Biochemist: The target is a BldC family transcriptional regulator from Micrococcales, possibly one domain of it: MPQTPHPQLLTSGEVAEIFRVNPRTVRRWAEAGTLSSIRTVGGHFRYDRLEVENLLEGGREEQDPGA

The starting nanobody, numbered sequentially, is: EVQLLESGGGLVQAGDSLRLSCAASGRYFIIYPMGWFRQAPGKEREFVAAIDPEGVSTYYADSVKGRFTISRDNAKNTVYLQMNSLKPEDTAIYYCAAGRPGIGASYFREEYVRYWGQGTQVTVSS

Modelled complex:
Amino acid sequence: MPQTPHPQLLTSGEVAEIFRVNPRTVRRWAEAGTLSSIRTVGGHFRYDRLEVENLLEGGREEQDPGA
Amino acid sequence: EVQLLESGGGLVQAGDSLRLSCAASGRYFIIYPMGWFRQAPGKEREFVAAIDPEGVSTYYADSVKGRFTISRDNAKNTVYLQMNSLKPEDTAIYYCAAGRPGIGASYFREEYVRYWGQGTQVTVSS
């Protein structure tokens, strides 16, 4: 898929709303390298919308070991 | 992609305890809500327990409340199911499951499972 135009970056608060976690948890994920992030001039984290969207959408089908 | 591998199953007597472990691989493991399902022979797979990514919120099927405890250790990429006071009715294959990010533990249903483990057999004799 081609990249979407701006805005392509999310704040910690926006990611936290999407994943239903505390913004502090999202920042910990960034610090640990789990989520890709960059820092603004003001020191705030920004996150790649495409990475977040891929995590939400996942693969086309789920694995089913029990059927 | 996340791979899940259960361990700790076996044959035990009614009243015994058993602890299942689920080792996970993959960069994004700590973002996923996690859970356990089980399937007895000839029955539909059923929900057992779920835990949010932070390890704070948990949810249990009524049939296991007070006997089973789900937990996770995100530093070790591992989920646990402590099963106490086991009954013959608990006999099943137990599956570790990773759900869609953003799904709360109380809404952790089979339709939201994204990755399944291969399962570990638990057999409780009377």
């Amino acid at each position: 898929m081609p990249q979407t135009p701006h805005p392509q970056l999310l704040t910690s608060g926006e990611v936290a709303e999407i994943f239903r976690v505390n913004p502090r948890t999202v920042r910990r994920w960034a610090e640990a390298g789990t989520l890709s992030s960059i820092r603004t001039v003001g020191g705030h984290f920004r996150y790649d919308r495409l990475e977040v969207e891929n995590l939400l959408e996942g693969g086309r089908e789920e694995q089913d070991p029990g059927a | 992609e996340v791979q899940l591998l259960e361990s700790g199953g076996g044959l035990v007597q009614a009243g015994d305890s058993l602890r299942l472990s689920c080792a996970a691989s993959g960069r994004y493991f700590i973002i996923y809500p996690m859970g356990w399902f089980r399937q007895a022979p000839g029955k539909e797979r059923e929900f057992v327990a779920a835990i949010d990514p932070e390890g704070v919120s948990t949810y249990y099927a009524d049939s296991v409340k007070g006997r089973f405890t789900i937990s996770r250790d995100n530093a070790k990429n591992t989920v646990y199911l402590q099963m106490n006071s086991l009954k013959p009715e608990d006999t099943a294959i137990y599956y570790c499951a990773a759900g869609r990010p953003g799904i709360g533990a109380s809404y952790f249903r089979e339709e939201y499972v994204r990755y399944w483990g291969q399962g570990t057999q638990v057999t409780v004799s009377s």

Structural biologist: All structures and binding changes here are computed predictions, not measurements.

Biochemist: What does R114H do in CDR3?

Structural biologist: The modelled interface improves. Arg114 hydrogen-bonds to the backbone of target Leu55 and Leu56 and rests against Gly58, whereas His114 lies against Glu57 and Gly58. A compact ring may suit this helical stretch better. This candidate becomes the parent sequence.

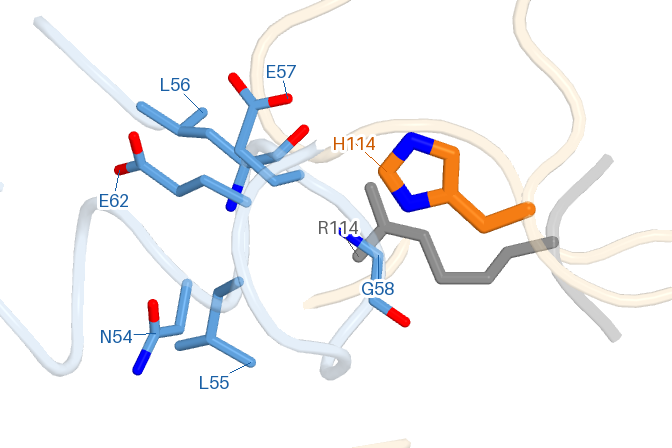
R114H near target Leu55, Leu56, Glu57 and Gly58, with the old side chain gray, the new orange and target residues blue. The close-ups each come from a single predicted structure, whose polar contacts are dashed; some don't hold up in repeat predictions, and the text doesn't count them.

Biochemist: And V56I/G104R, in CDR2 and CDR3 respectively?

Structural biologist: This is expected to be a stronger binder, and both substitutions carry forward. Neither Val56 nor Ile56 steadily touches the target. Gly104 only grazes target Arg20, while Arg104 packs against it. Arginines can stack despite their like charges, but neither substitution can be credited alone.

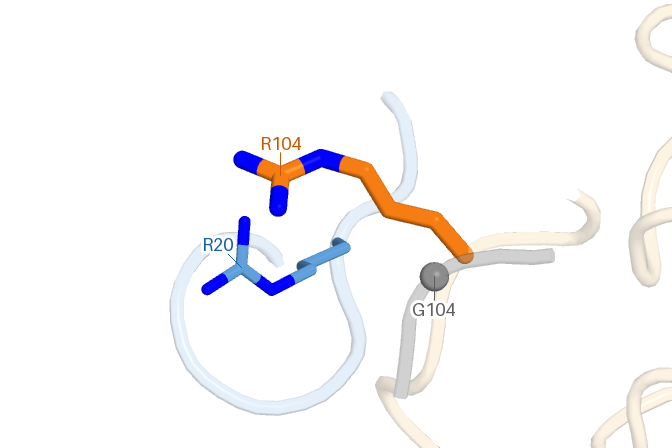
G104R beside target Arg20.

Biochemist: What about Y28H in CDR1?

Structural biologist: The modelled interface deteriorates sharply, so the parent sequence stays. Tyr28 packs against target Thr34, Glu51 and Leu55 and hydrogen-bonds to Glu51. Histidine keeps that bond, and it and binder Arg27 add bonds to the target backbone, but the packing on Glu51 disappears. Tyrosine's larger ring may matter more than extra hydrogen bonds.

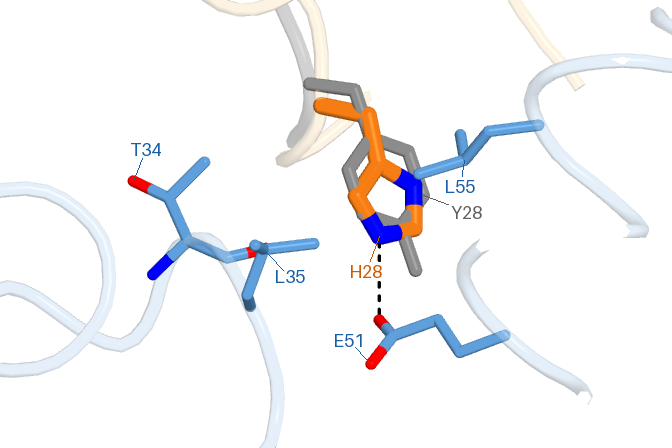
Y28H among target Thr34, Leu35, Glu51 and Leu55.

Biochemist: How does E54G in CDR2 fare?

Structural biologist: It is expected to be a much weaker binder and is dropped. Glu54 lies against target Val21 and Thr25, hydrogen-bonding to Thr25 and the Asn22 backbone. Glycine has no side chain to do this. Binder Pro53 also loses its packing on Val21, and Arg104 on Arg20, suggesting that the glutamate anchors this region.

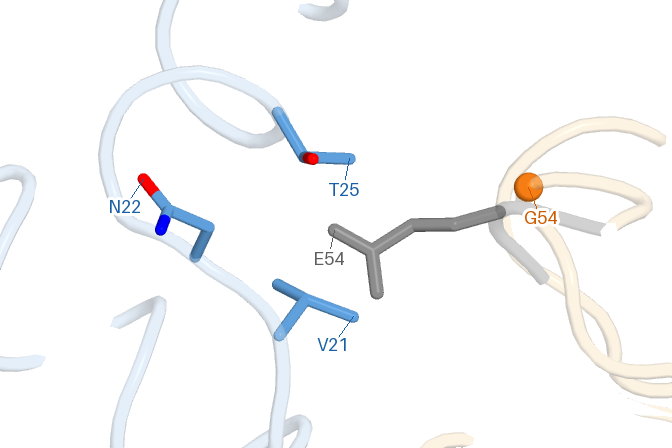
E54G near target Val21, Asn22 and Thr25.

Biochemist: What happens with Y28G/R100I, spanning CDR1 and CDR3?

Structural biologist: The modelled interface deteriorates severely, and neither is kept. The pair removes Tyr28's ring and the Arg100 side chain, which packs on target Leu56 and hydrogen-bonds to its backbone. The nanobody cannot be placed reliably, so I cannot describe new contacts or divide the blame.

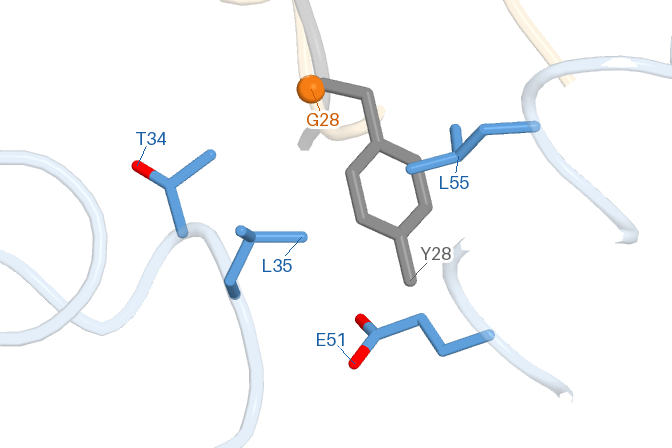
Y28G, overlaid on the parent sequence's pose, near target Thr34, Glu51 and Leu55.

Biochemist: And H114P in CDR3?

Structural biologist: A far weaker binder is expected, so histidine stays. In the parent sequence, His114 touches target Glu57 and Gly58 and hydrogen-bonds to the Gly58 backbone. Proline, which cannot donate a hydrogen bond, retains only the packing on Gly58. Binder Gly102 also loses its backbone bond to target Arg20, so proline may distort the loop.

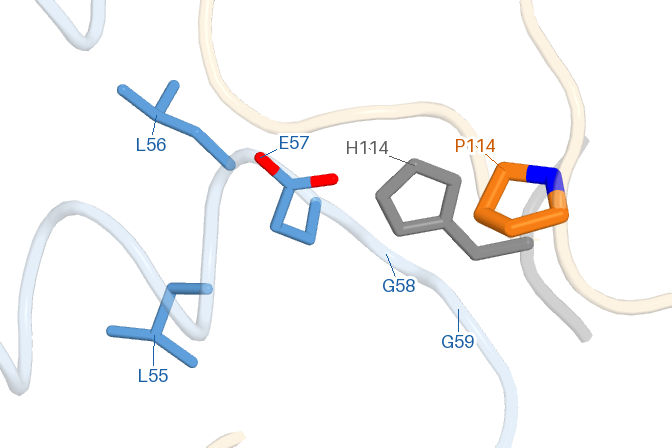
H114P beside target Leu56, Glu57, Gly58 and Gly59.

Biochemist: How about Y28L in CDR1?

Structural biologist: The modelled interface deteriorates greatly, and it is discarded. Leucine touches target Thr34 but loses tyrosine's contacts with Glu51 and Leu55. Binder Ile31 trades Thr34 for Leu55, and Arg27 loses its bond to target Ser36. A greasy side chain alone seems insufficient here.

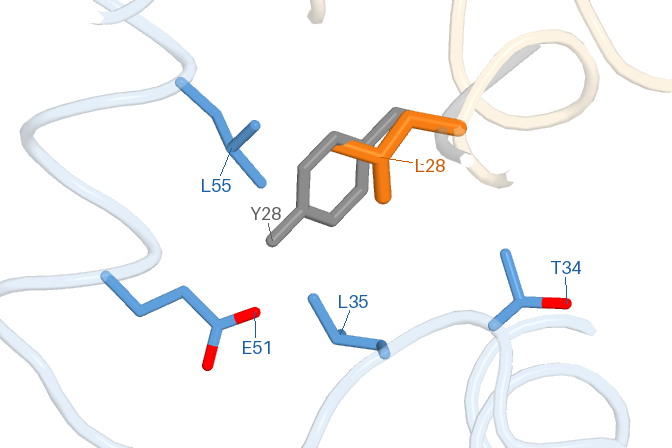
Y28L near target Thr34, Glu51 and Leu55.

Biochemist: What does H114R do, restoring the original CDR3 residue?

Structural biologist: It is expected to be a weaker binder, and the parent sequence stands. Arginine regains the backbone bonds to target Leu55 and Leu56 but gives up histidine's Glu57 contact and Gly58 bond. In CDR2, Pro53 and Glu54 leave target Val21, and Glu54 loses its Asn22 bond. Perhaps accommodating arginine loosens the fit elsewhere.

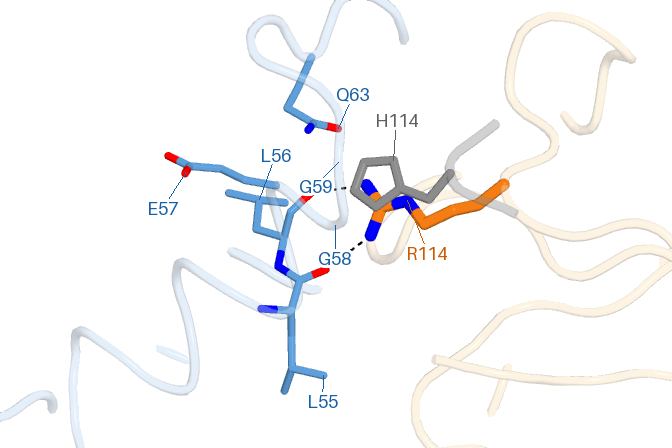
H114R near target Leu55, Leu56, Glu57 and Gly58.

Biochemist: And I30P in CDR1?

Structural biologist: The modelled interface improves, giving a new parent sequence. Ile30 touches target Trp29 and Thr34, while Pro30 touches only Thr34, and binder Tyr28 loses its own Thr34 contact. Those losses don't explain the gain; proline might stiffen the loop in a useful shape.

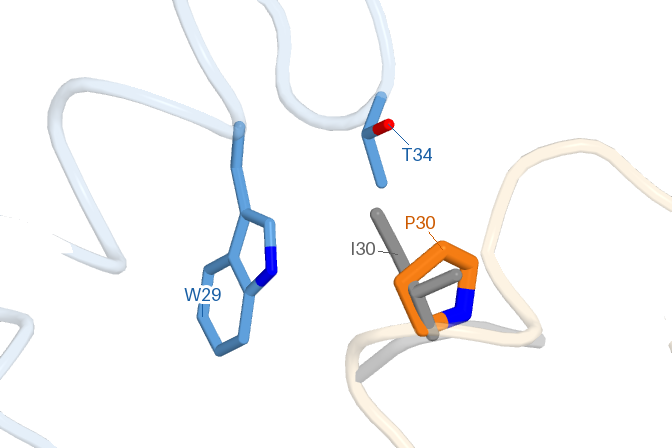
I30P beside target Trp29 and Thr34.

Biochemist: What comes of E54W in CDR2?

Structural biologist: It is expected to be a much weaker binder, so Glu54 remains. Tryptophan touches target Val21 but makes neither of glutamate's hydrogen bonds. The nanobody shifts, with Pro53 leaving Val21 and Arg27 losing its bond to the target's Thr34 backbone. Taken with glycine, this suggests a need for hydrogen-bond acceptors that bulk cannot meet.

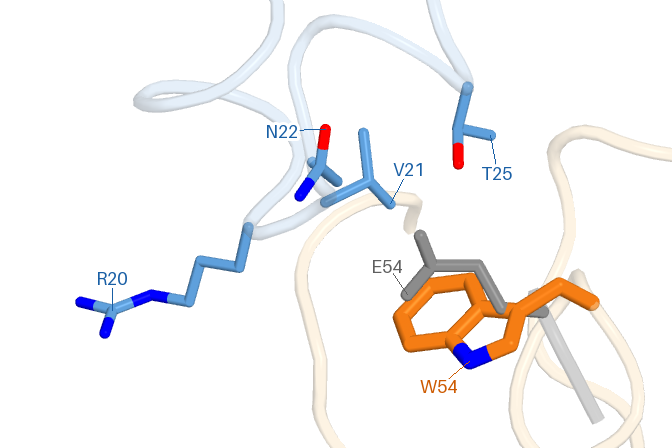
E54W near target Arg20, Val21, Asn22 and Thr25.

Biochemist: What about G99A in CDR3?

Structural biologist: The modelled interface is about as good as before, and it isn't adopted. Neither residue has a steady target contact. Binder Pro101 picks up target Leu56, and His114 bonds to the Gly58 backbone, without evident benefit.

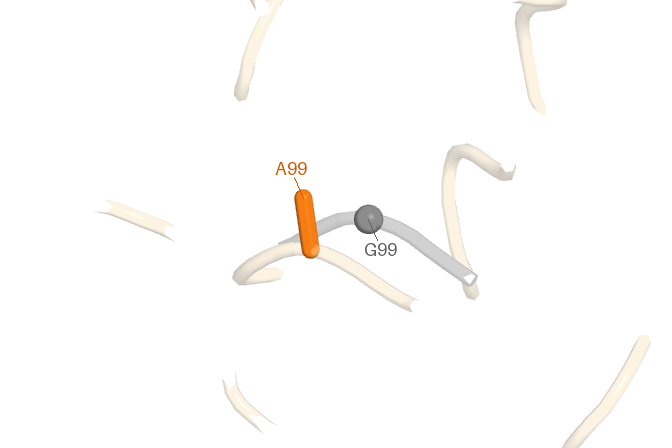
G99A, with no target residue close enough to draw.

Biochemist: And A105P, further along CDR3?

Structural biologist: Predicted binding is essentially unchanged, as is the parent sequence. Neither alanine nor proline engages the target, although binder Pro101 again reaches target Leu56. Any stiffening here seems to bring little.

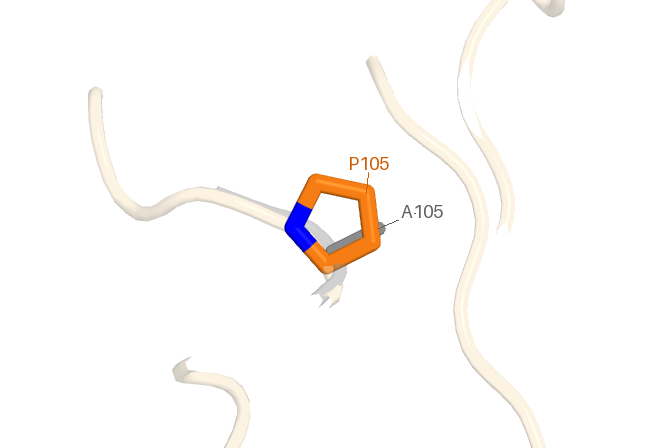
A105P, with no target residue near enough to show.

Biochemist: How does P101V/R104T, both in CDR3, turn out?

Structural biologist: The modelled interface deteriorates markedly, and both are dropped. Pro101 packs against target Phe19 and Leu55, but valine reaches only Phe19. Threonine merely brushes target Arg20, where Arg104 packs, and binder Arg100 loses its bond to the Leu56 backbone. Removing the like charge doesn't rescue this candidate, and either substitution could drive the loss.

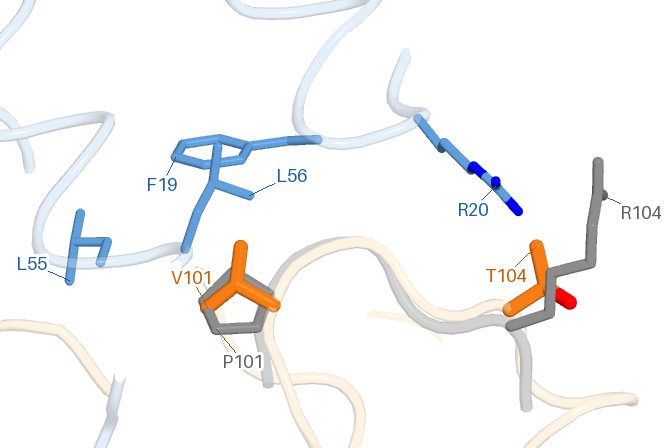
P101V/R104T near target Phe19, Arg20, Leu55 and Leu56.

Biochemist: What about D52N/A105P, in CDR2 and CDR3?

Structural biologist: It is expected to bind about as well as the parent sequence, which stays. Neither position steadily contacts the target before or after, so the charge on Asp52 seems dispensable. Binder Pro101 again adds target Leu56.

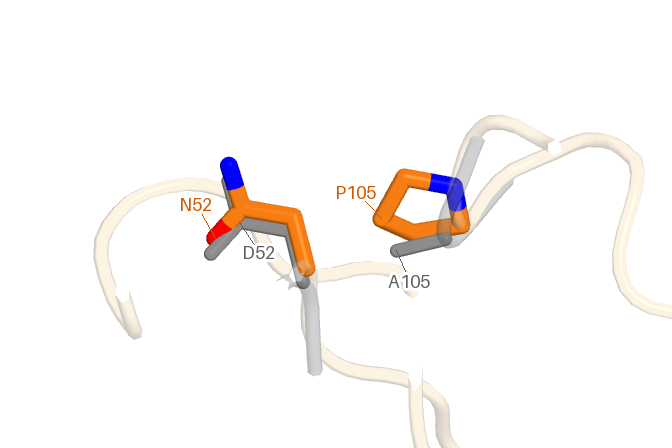
D52N/A105P, with no target residue within drawing range.

Biochemist: And I103L in CDR3?

Structural biologist: The modelled interface holds level, and isoleucine is retained. Neither of these similar hydrophobic side chains makes a lasting target contact, which probably explains the indifference.

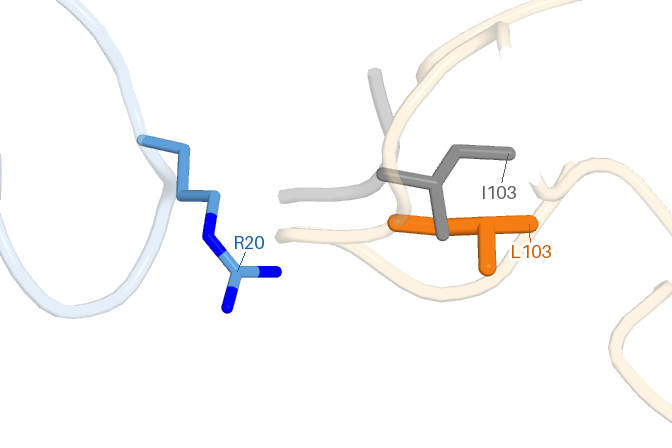
I103L near target Arg20.

Biochemist: What does Y28N do in CDR1?

Structural biologist: A weaker binder is expected, so tyrosine stays. Asparagine touches target Leu55 but loses both the packing and the hydrogen bond with Glu51, presumably for lack of reach. New CDR3 contacts, from Pro101 to target Leu56 and from His114 and Tyr115 to Gly58, don't compensate.

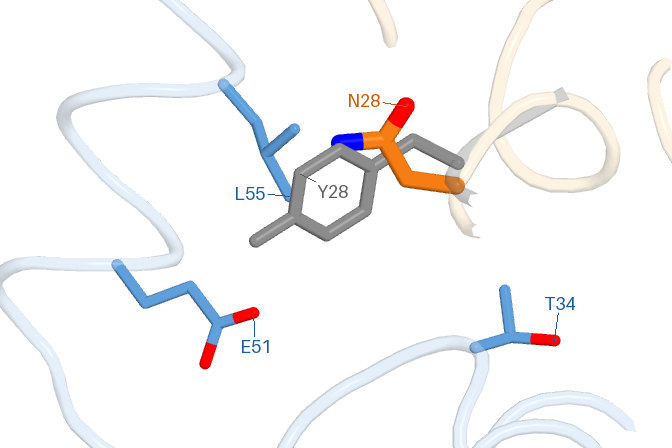
Y28N near target Thr34, Glu51 and Leu55.

Biochemist: Which candidate is best overall?

Structural biologist: The one carrying I30P/V56I/G104R/R114H. It has a confidently modelled interface and is expected to be a far stronger binder than the starting nanobody: EVQLLESGGGLVQAGDSLRLSCAASGRYFPIYPMGWFRQAPGKEREFVAAIDPEGISTYYADSVKGRFTISRDNAKNTVYLQMNSLKPEDTAIYYCAAGRPGIRASYFREEYVHYWGQGTQVTVSS

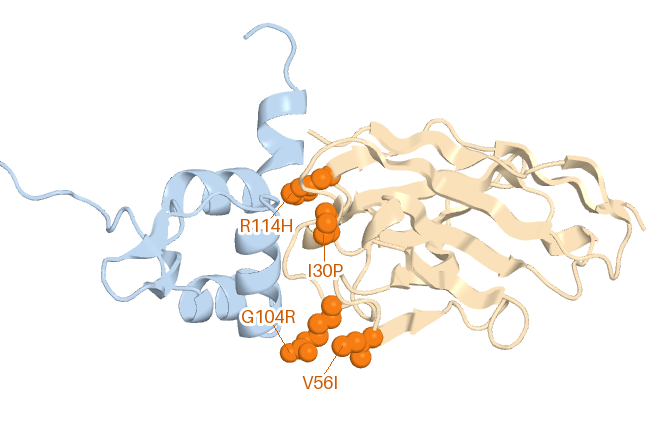
The final complex, with the target pale blue, the binder pale orange and side chains that differ from the start as orange spheres.

Biochemist: What does this target want from a binder?

Structural biologist: The predictions favor two anchors: Tyr28, whose ring and hydroxyl suit target Leu55 and Glu51, and Glu54, hydrogen-bonding to target Thr25 and the Asn22 backbone. They prefer proline to isoleucine at binder position 30, and histidine to arginine or proline at 114, beside target Gly58.

Other binder contacts look worth preserving, though no candidate isolates them. Arg27 forms a salt bridge with target Glu51, Ile31 and Pro101 cover the hydrophobic surface around Phe19, Arg100 bonds to the Leu56 backbone, and Arg104 lies against Arg20.

The substitutions at binder positions 52, 99, 103 and 105 make little predicted difference. The ones to avoid shrink Tyr28, strip the carboxylate from Glu54 or put proline at 114.